The target is an APCDD1 domain-containing protein from Microbulbifer.

Target sequence: MYKLTAIAVAGLLATSVTQARSLSSELVGQWQSQCKKASGRYLQVISHFSEAGDYKAKSAFYTDAGCKAPMGMEIVSTGKYRLGSLLTTPGGDQAQEIDLEVRELHSGGMTLPGVGEQVYQIIAIIDGRLVFGDAPGLPAVTGGQRPTKLNKNFYSNKQ

Starting nanobody, numbered sequentially along the chain: DVQLVESGGGLVQAGGSLRLSCAASGFTPYFFGMYWGRQAPGKGREWVSGISKSGSTTAYASSVKGRFTISRDNAKNTLYLQMNNLKPEDTALYYCAKVVFDFPLLPYWGQGTQVTVSS

Structure prediction before any mutation:
Amino acid sequence: MYKLTAIAVAGLLATSVTQARSLSSELVGQWQSQCKKASGRYLQVISHFSEAGDYKAKSAFYTDAGCKAPMGMEIVSTGKYRLGSLLTTPGGDQAQEIDLEVRELHSGGMTLPGVGEQVYQIIAIIDGRLVFGDAPGLPAVTGGQRPTKLNKNFYSNKQ
Amino acid sequence: DVQLVESGGGLVQAGGSLRLSCAASGFTPYFFGMYWGRQAPGKGREWVSGISKSGSTTAYASSVKGRFTISRDNAKNTLYLQMNNLKPEDTALYYCAKVVFDFPLLPYWGQGTQVTVSS
Repeated sequence: MYKLTAIAVAGLLATSVTQARSLSSELVGQWQSQCKKASGRYLQVISHFSEAGDYKAKSAFYTDAGCKAPMGMEIVSTGKYRLGSLLTTPGGDQAQEIDLEVRELHSGGMTLPGVGEQVYQIIAIIDGRLVFGDAPGLPAVTGGQRPTKLNKNFYSNKQ
Repeated sequence: DVQLVESGGGLVQAGGSLRLSCAASGFTPYFFGMYWGRQAPGKGREWVSGISKSGSTTAYASSVKGRFTISRDNAKNTLYLQMNNLKPEDTALYYCAKVVFDFPLLPYWGQGTQVTVSS
């Protein structure tokens, strides 16, 4: 069906017709982030989301802006995720709620404390780029509040 | 950004003690945990100890267990590492980290404080 015709705004329709789309099928797979400077070091994240609702994310750290010289100390997080409601951000972007439960957290041979935390976030896929809500300084990363804005400056591409 | 400033390093004889501090400042009270890492000369980096946000769980590398104690003062936003019975093998640059759940993990690192243990 083509895009529409409708007199859609007054309740006749609309709109048609490109429906807002849950990200569930597009999210499944492996994603690689930009190489990003953080706290005087460089960070790259490889993440995987399964159809079964499992996630794995590896945060790797580097001394250089090309993410070619590893410094070790990668942090691997595994657990469960669940997609929730669709929403529109104040900037007009379509996003979706995501809950993540951190079940394991490892670095080197050491199990890091803090597992069992719930993470309340938002995500979007915009022009094939996965982005999460803005997080630094926001209580919505832990403790039950979600960010309301996307962090478009740090995105991942599908592998 | 989170800012992390370590202090309390120095030169100490084997068998001695030091207490490291890490003053955290910046934007987030919400985080996964705080951790101490170290890098010895000519060696790779390793984690030494970690403590959860609540303080209810701690972890230690086997090489320091029983000698080092991690703790936090949430009111001062400060992480501590009490190091007892120090050995020359403990000589390293010690740095703290604070891990924030952003996507999915975003660590922040300090610059480090040098600990040198003479024999």

All structures and outcomes here are computational predictions, and none has been checked by experiment.

## Candidate 1: F103G+P107A

Both substitutions fall in the binder's CDR3 loop, where Phe103 rests on target Val45, Phe132 and Phe154, and Pro107 on target Phe61 and Ile75. Owing to F103G+P107A, the complex is predicted to strengthen, and this candidate becomes the baseline for further changes.

Gly103 only grazes the two phenylalanines, while Ala107 keeps Phe61. In CDR1, Tyr30 moves from target Pro139 to Val119 and the Tyr120 backbone. A slimmer CDR3 may let the binder settle differently, but neither substitution can take the credit alone.

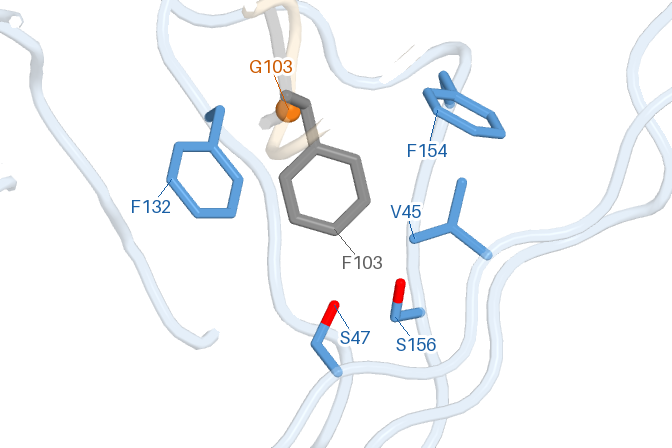
F103G near target Val45, Phe132 and Phe154, with the old side chain gray, the new one orange and target residues blue. In every panel, a dashed line is a polar contact in that particular model; the description keeps to bonds found in a majority of the models.

## Candidate 2: Y30R+G103F

Binder Tyr30 lies against target Val119 and Tyr120 and hydrogen-bonds to the backbones of Tyr120 and Gln145; binder Gly103 makes little contact. The Y30R+G103F variant is expected to bind less avidly than the baseline and is dropped.

Arg30 touches target Pro139 instead, and Phe103 fills a patch including target Val45, Phe132 and Phe154. That added packing apparently does not offset the cost of the pair.

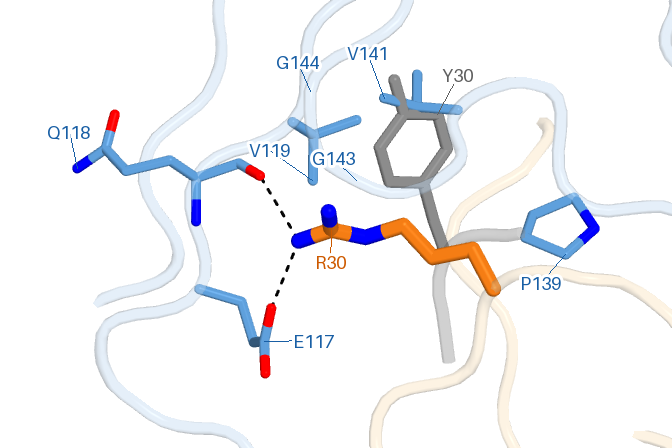
Y30R with target Glu117, Val119 and Pro139.

## Candidate 3: F31R+Y35K

In CDR1, Phe31 has no stable partner, while Tyr35 sits on target Leu112 and Pro113 and hydrogen-bonds to the proline's backbone. Carrying F31R+Y35K, the binder is predicted to bind far worse, so the baseline stays.

No reliable binding arrangement emerges, so new contacts cannot be read. Lysine plausibly suits that nonpolar patch poorly, though Arg31 may also contribute.

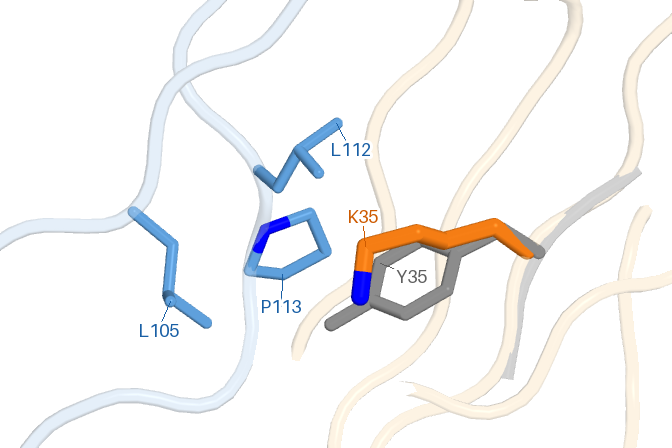
Y35K laid onto the earlier design's pose, beside target Leu105, Leu112 and Pro113.

## Candidate 4: F32S

Phe32 in CDR1 leans on target Val102 and Leu105. The F32S variant's predicted affinity is roughly maintained, and the substitution is not adopted.

Ser32 makes no lasting contact, but binder Phe101 picks up target Val102 and binder Lys53 reaches target Glu117. Such adjustments may compensate for the missing ring.

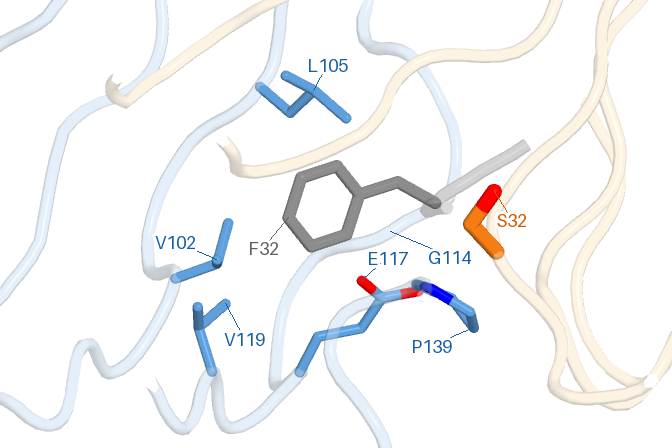
F32S with target Val102, Leu105 and Glu117.

## Candidate 5: L105V

The binder's Leu105, in CDR3, touches target Ala57, Ile75 and Ser77, and its backbone hydrogen-bonds to target Ser59. The expected effect of L105V is stronger binding, and it joins the baseline.

Val105 keeps all these contacts except Ile75, while binder Tyr30 trades its hydrogen bond to target Tyr120 for one to Glu117. The shorter, beta-branched side chain may fit more comfortably against the target's strands.

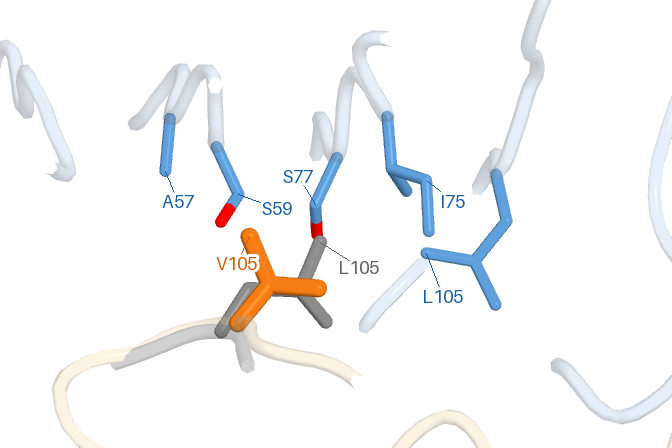
L105V with target Ala57, Ser59, Ile75 and Ser77.

## Candidate 6: G103L

Binder Gly103 only brushes target Val45, Ser47, Phe132 and Phe154. Against the target, the G103L form is predicted to perform far worse than the baseline and is set aside.

Leu103 nestles among target Val45, Leu130, Phe132, Phe154 and Tyr155, seemingly a good hydrophobic match. Yet binder Tyr30 and Lys53 both lose their bonds to target Glu117, suggesting that filling this space displaces the other loops.

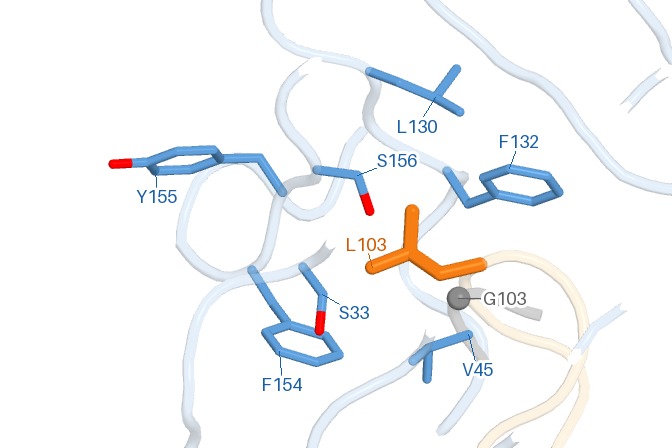
G103L with target Val45, Leu130, Phe132 and Phe154.

## Candidate 7: Y30R

Binder Tyr30 now hydrogen-bonds to target Glu117 and lies against Val119 and Val141. Owing to Y30R, the modelled complex weakens greatly, so tyrosine stays.

Arg30 bonds to the backbone of target Gln145 rather than pairing with the glutamate, and binder Val105 loses its bond to target Ser59. Tyrosine probably suits this site by offering both a ring for the valines and a hydroxyl for a polar partner.

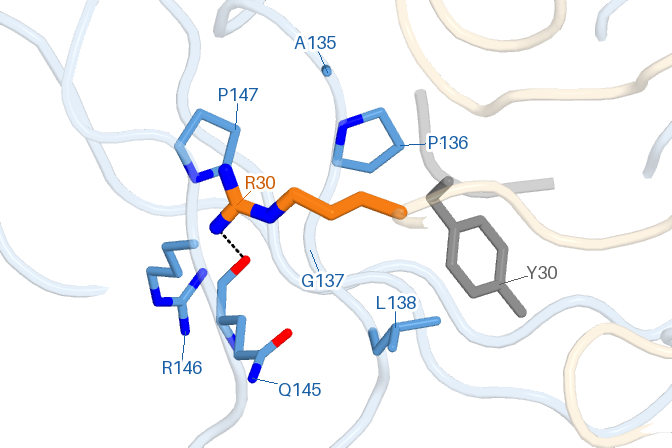
Y30R with target Leu138, Gln145 and Pro147.

## Candidate 8: Y108F

Tyr108 in CDR3 rests on target Ala38 and Ser39. The Y108F variant is expected to bind less avidly than the baseline and is not kept.

Phe108 touches the same residues, so the contacts do not explain why removing the hydroxyl matters.

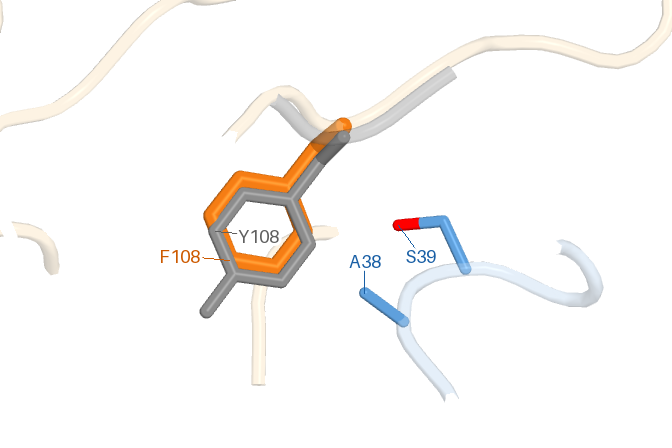
Y108F beside target Ala38 and Ser39.

## Candidate 9: F101Y

Phe101 in CDR3 sits among target Leu100, Val119, Gln121 and Phe132. Carrying F101Y, the binder is predicted to bind worse than the baseline, which stands.

Tyr101 retains only Val119, and the binder's two polar links to target Glu117 disappear. A hydroxyl needs room and a hydrogen-bond partner, which this mostly nonpolar site may not provide.

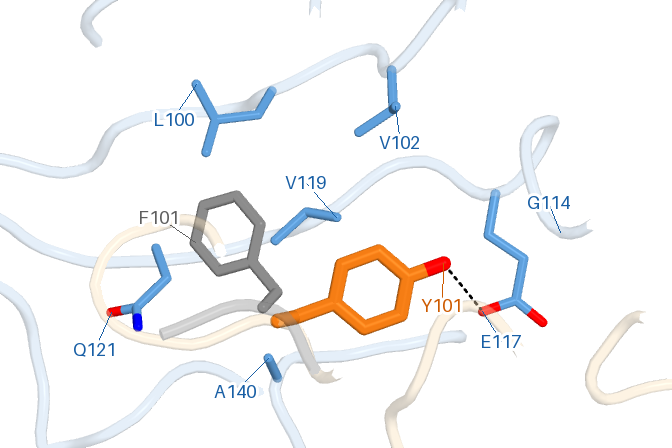
F101Y with target Leu100, Val119 and Gln121.

## Candidate 10: P29Q

Pro29 in CDR1 skims target Ala135, Pro136 and Gly137. The P29Q variant's computed affinity decreases sharply, and proline is retained.

Gln29 finds no steady partner, and its neighbour Tyr30 loses target Glu117 and Val119. Proline restricts the backbone, so its role may be to position that tyrosine.

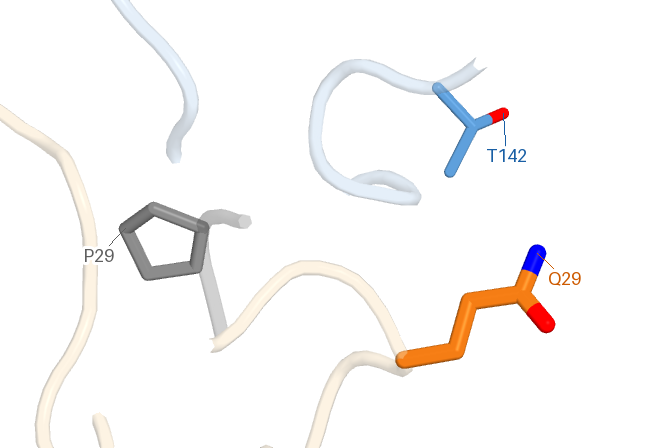
P29Q near target Thr142, with the old binder laid onto the new pose.

## Candidate 11: F32D+I51L

Binder Phe32 covers target Val102, Leu105 and Gly114, while Ile51 in CDR2 just reaches target Pro113. The expected effect of F32D+I51L is much weaker binding, and neither is kept.

Asp32 has no stable contact, Leu51 remains marginal, and binder Tyr30 loses target Glu117 and Val119. Since serine at 32 is tolerated on an earlier baseline, charge near a nonpolar patch may matter more than losing the ring. An effect of I51L cannot be excluded.

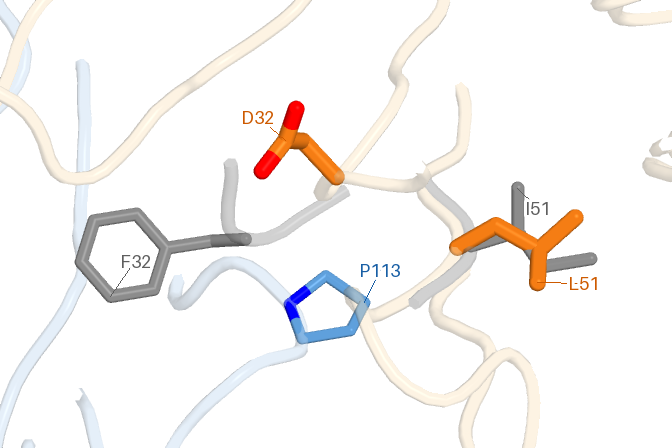
F32D+I51L with target Pro113, the old binder laid onto the new pose.

## Candidate 12: K53L+V105L

Lys53 in CDR2 forms a salt bridge with target Glu117, and binder Val105 touches target Ala57, Ser59 and Ser77. Against the target, the K53L+V105L form is predicted to perform worse than the baseline and is dropped.

Leu53 meets target Pro139 and Thr142 instead, while binder Leu105 regains target Ile75 but lacks the backbone bond to Ser59. Either lost polar link could contribute, and candidate 5 already favors valine at 105.

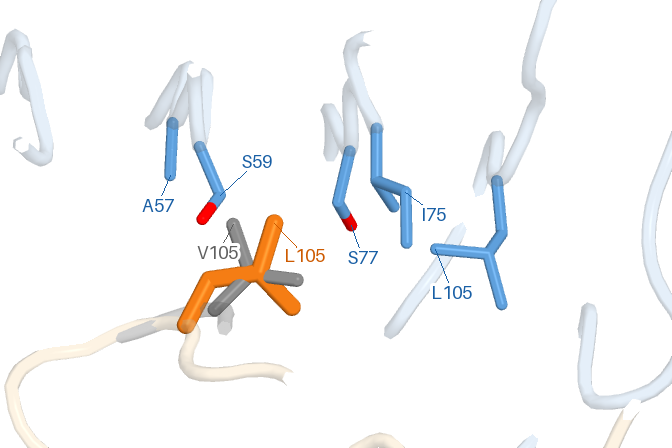
V105L with target Ala57, Ser59 and Ile75.

## Candidate 13: P104G

Pro104 in CDR3 presses against target Ala57 and Phe132. Owing to P104G, the complex is predicted to strengthen, making this the baseline.

Gly104 only grazes target Tyr55, and binder Val105 loses its packing against target Ala57 and Ser77. The contacts do not explain the gain; consecutive glycines may permit a turn that proline forbids.

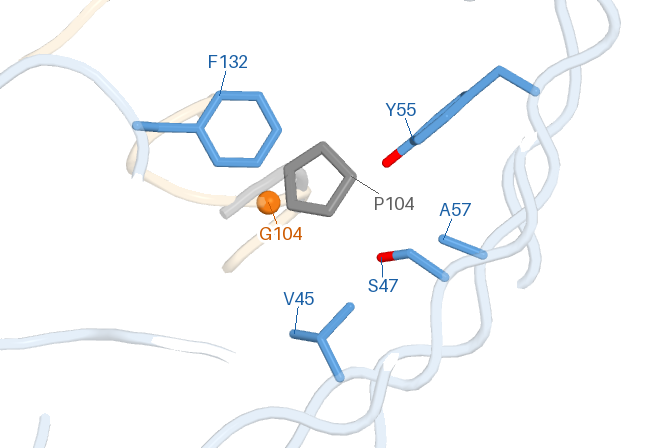
P104G with target Tyr55, Ala57 and Phe132.

## Candidate 14: F32L+V105Q

Binder Phe32 still covers target Val102, Leu105 and Gly114, and binder Val105 keeps its backbone bond to target Ser59. The F32L+V105Q variant is expected to bind less avidly than the baseline and is set aside.

Leu32 loses only Gly114, while Gln105 adds hydrogen bonds to target Ser59, Ser77 and the Ile75 backbone. These may not repay the cost of stripping water from an amide, though the two substitutions' effects cannot be separated.

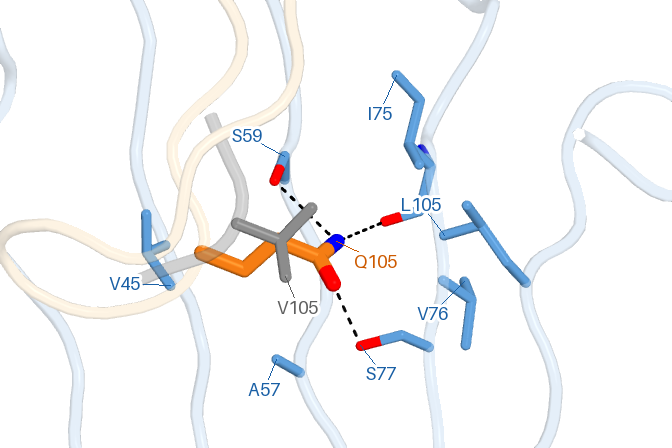
V105Q with target Ser59, Ile75 and Ser77.

## Candidate 15: G103F

Binder Gly103 lightly touches target Phe132 and Phe154. Carrying G103F, the binder is predicted to bind worse than the baseline, so glycine stays.

Phe103 reaches target Lys36, Leu43 and Phe154, while binder Leu106 loses Lys36 and Phe154. The ring appears to compete with its own loop for that surface, another case of bulk at 103 costing contacts elsewhere.

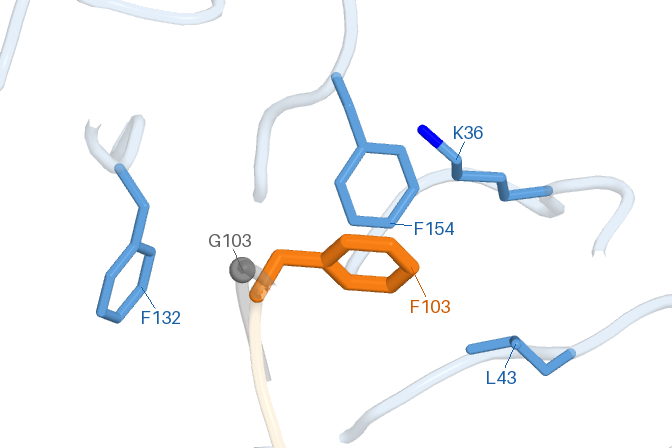
G103F with target Lys36, Leu43 and Phe154.

## The best design

Candidate 13 ranks highest. It carries F103G+P104G+L105V+P107A and is predicted to bind far better than the start, with a confidently modelled interface.

Final sequence: DVQLVESGGGLVQAGGSLRLSCAASGFTPYFFGMYWGRQAPGKGREWVSGISKSGSTTAYASSVKGRFTISRDNAKNTLYLQMNNLKPEDTALYYCAKVVFDGGVLAYWGQGTQVTVSS

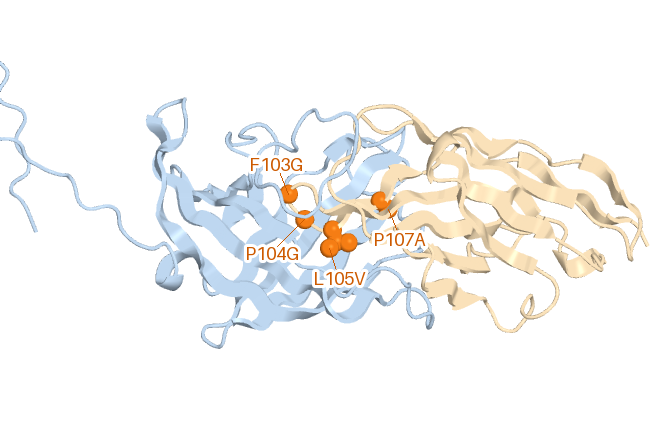
The final complex, with the target pale blue, the binder pale orange and side chains that differ from the start as orange spheres.

## What this target wants

The predictions favor a binder with a compact, flexible CDR3 against the target's strands: glycine at 103 and 104, valine at 105, and alanine at 107, although that alanine is never tested alone. Nearby, they prefer phenylalanine at 101, against target Leu100, Val119 and Phe132, and tyrosine at 108.

In CDR1 they favor Pro29 followed by Tyr30, whose ring meets target Val119. Paired substitutions give less direct support for binder Tyr35 on target Leu112 and Pro113, and binder Lys53 opposite target Glu117. Framework Arg45, Trp47 and Trp109 gather around target Met73, and binder Leu106 covers target Leu43 and Phe154, but these positions go untested.

The predictions argue against bulk at binder position 103, arginine at 30, glutamine at 29, a hydroxyl at 101 and, less certainly, charge at 32 or 35. Extra local contact is a poor guide here, because it often comes at the expense of contacts elsewhere in the interface.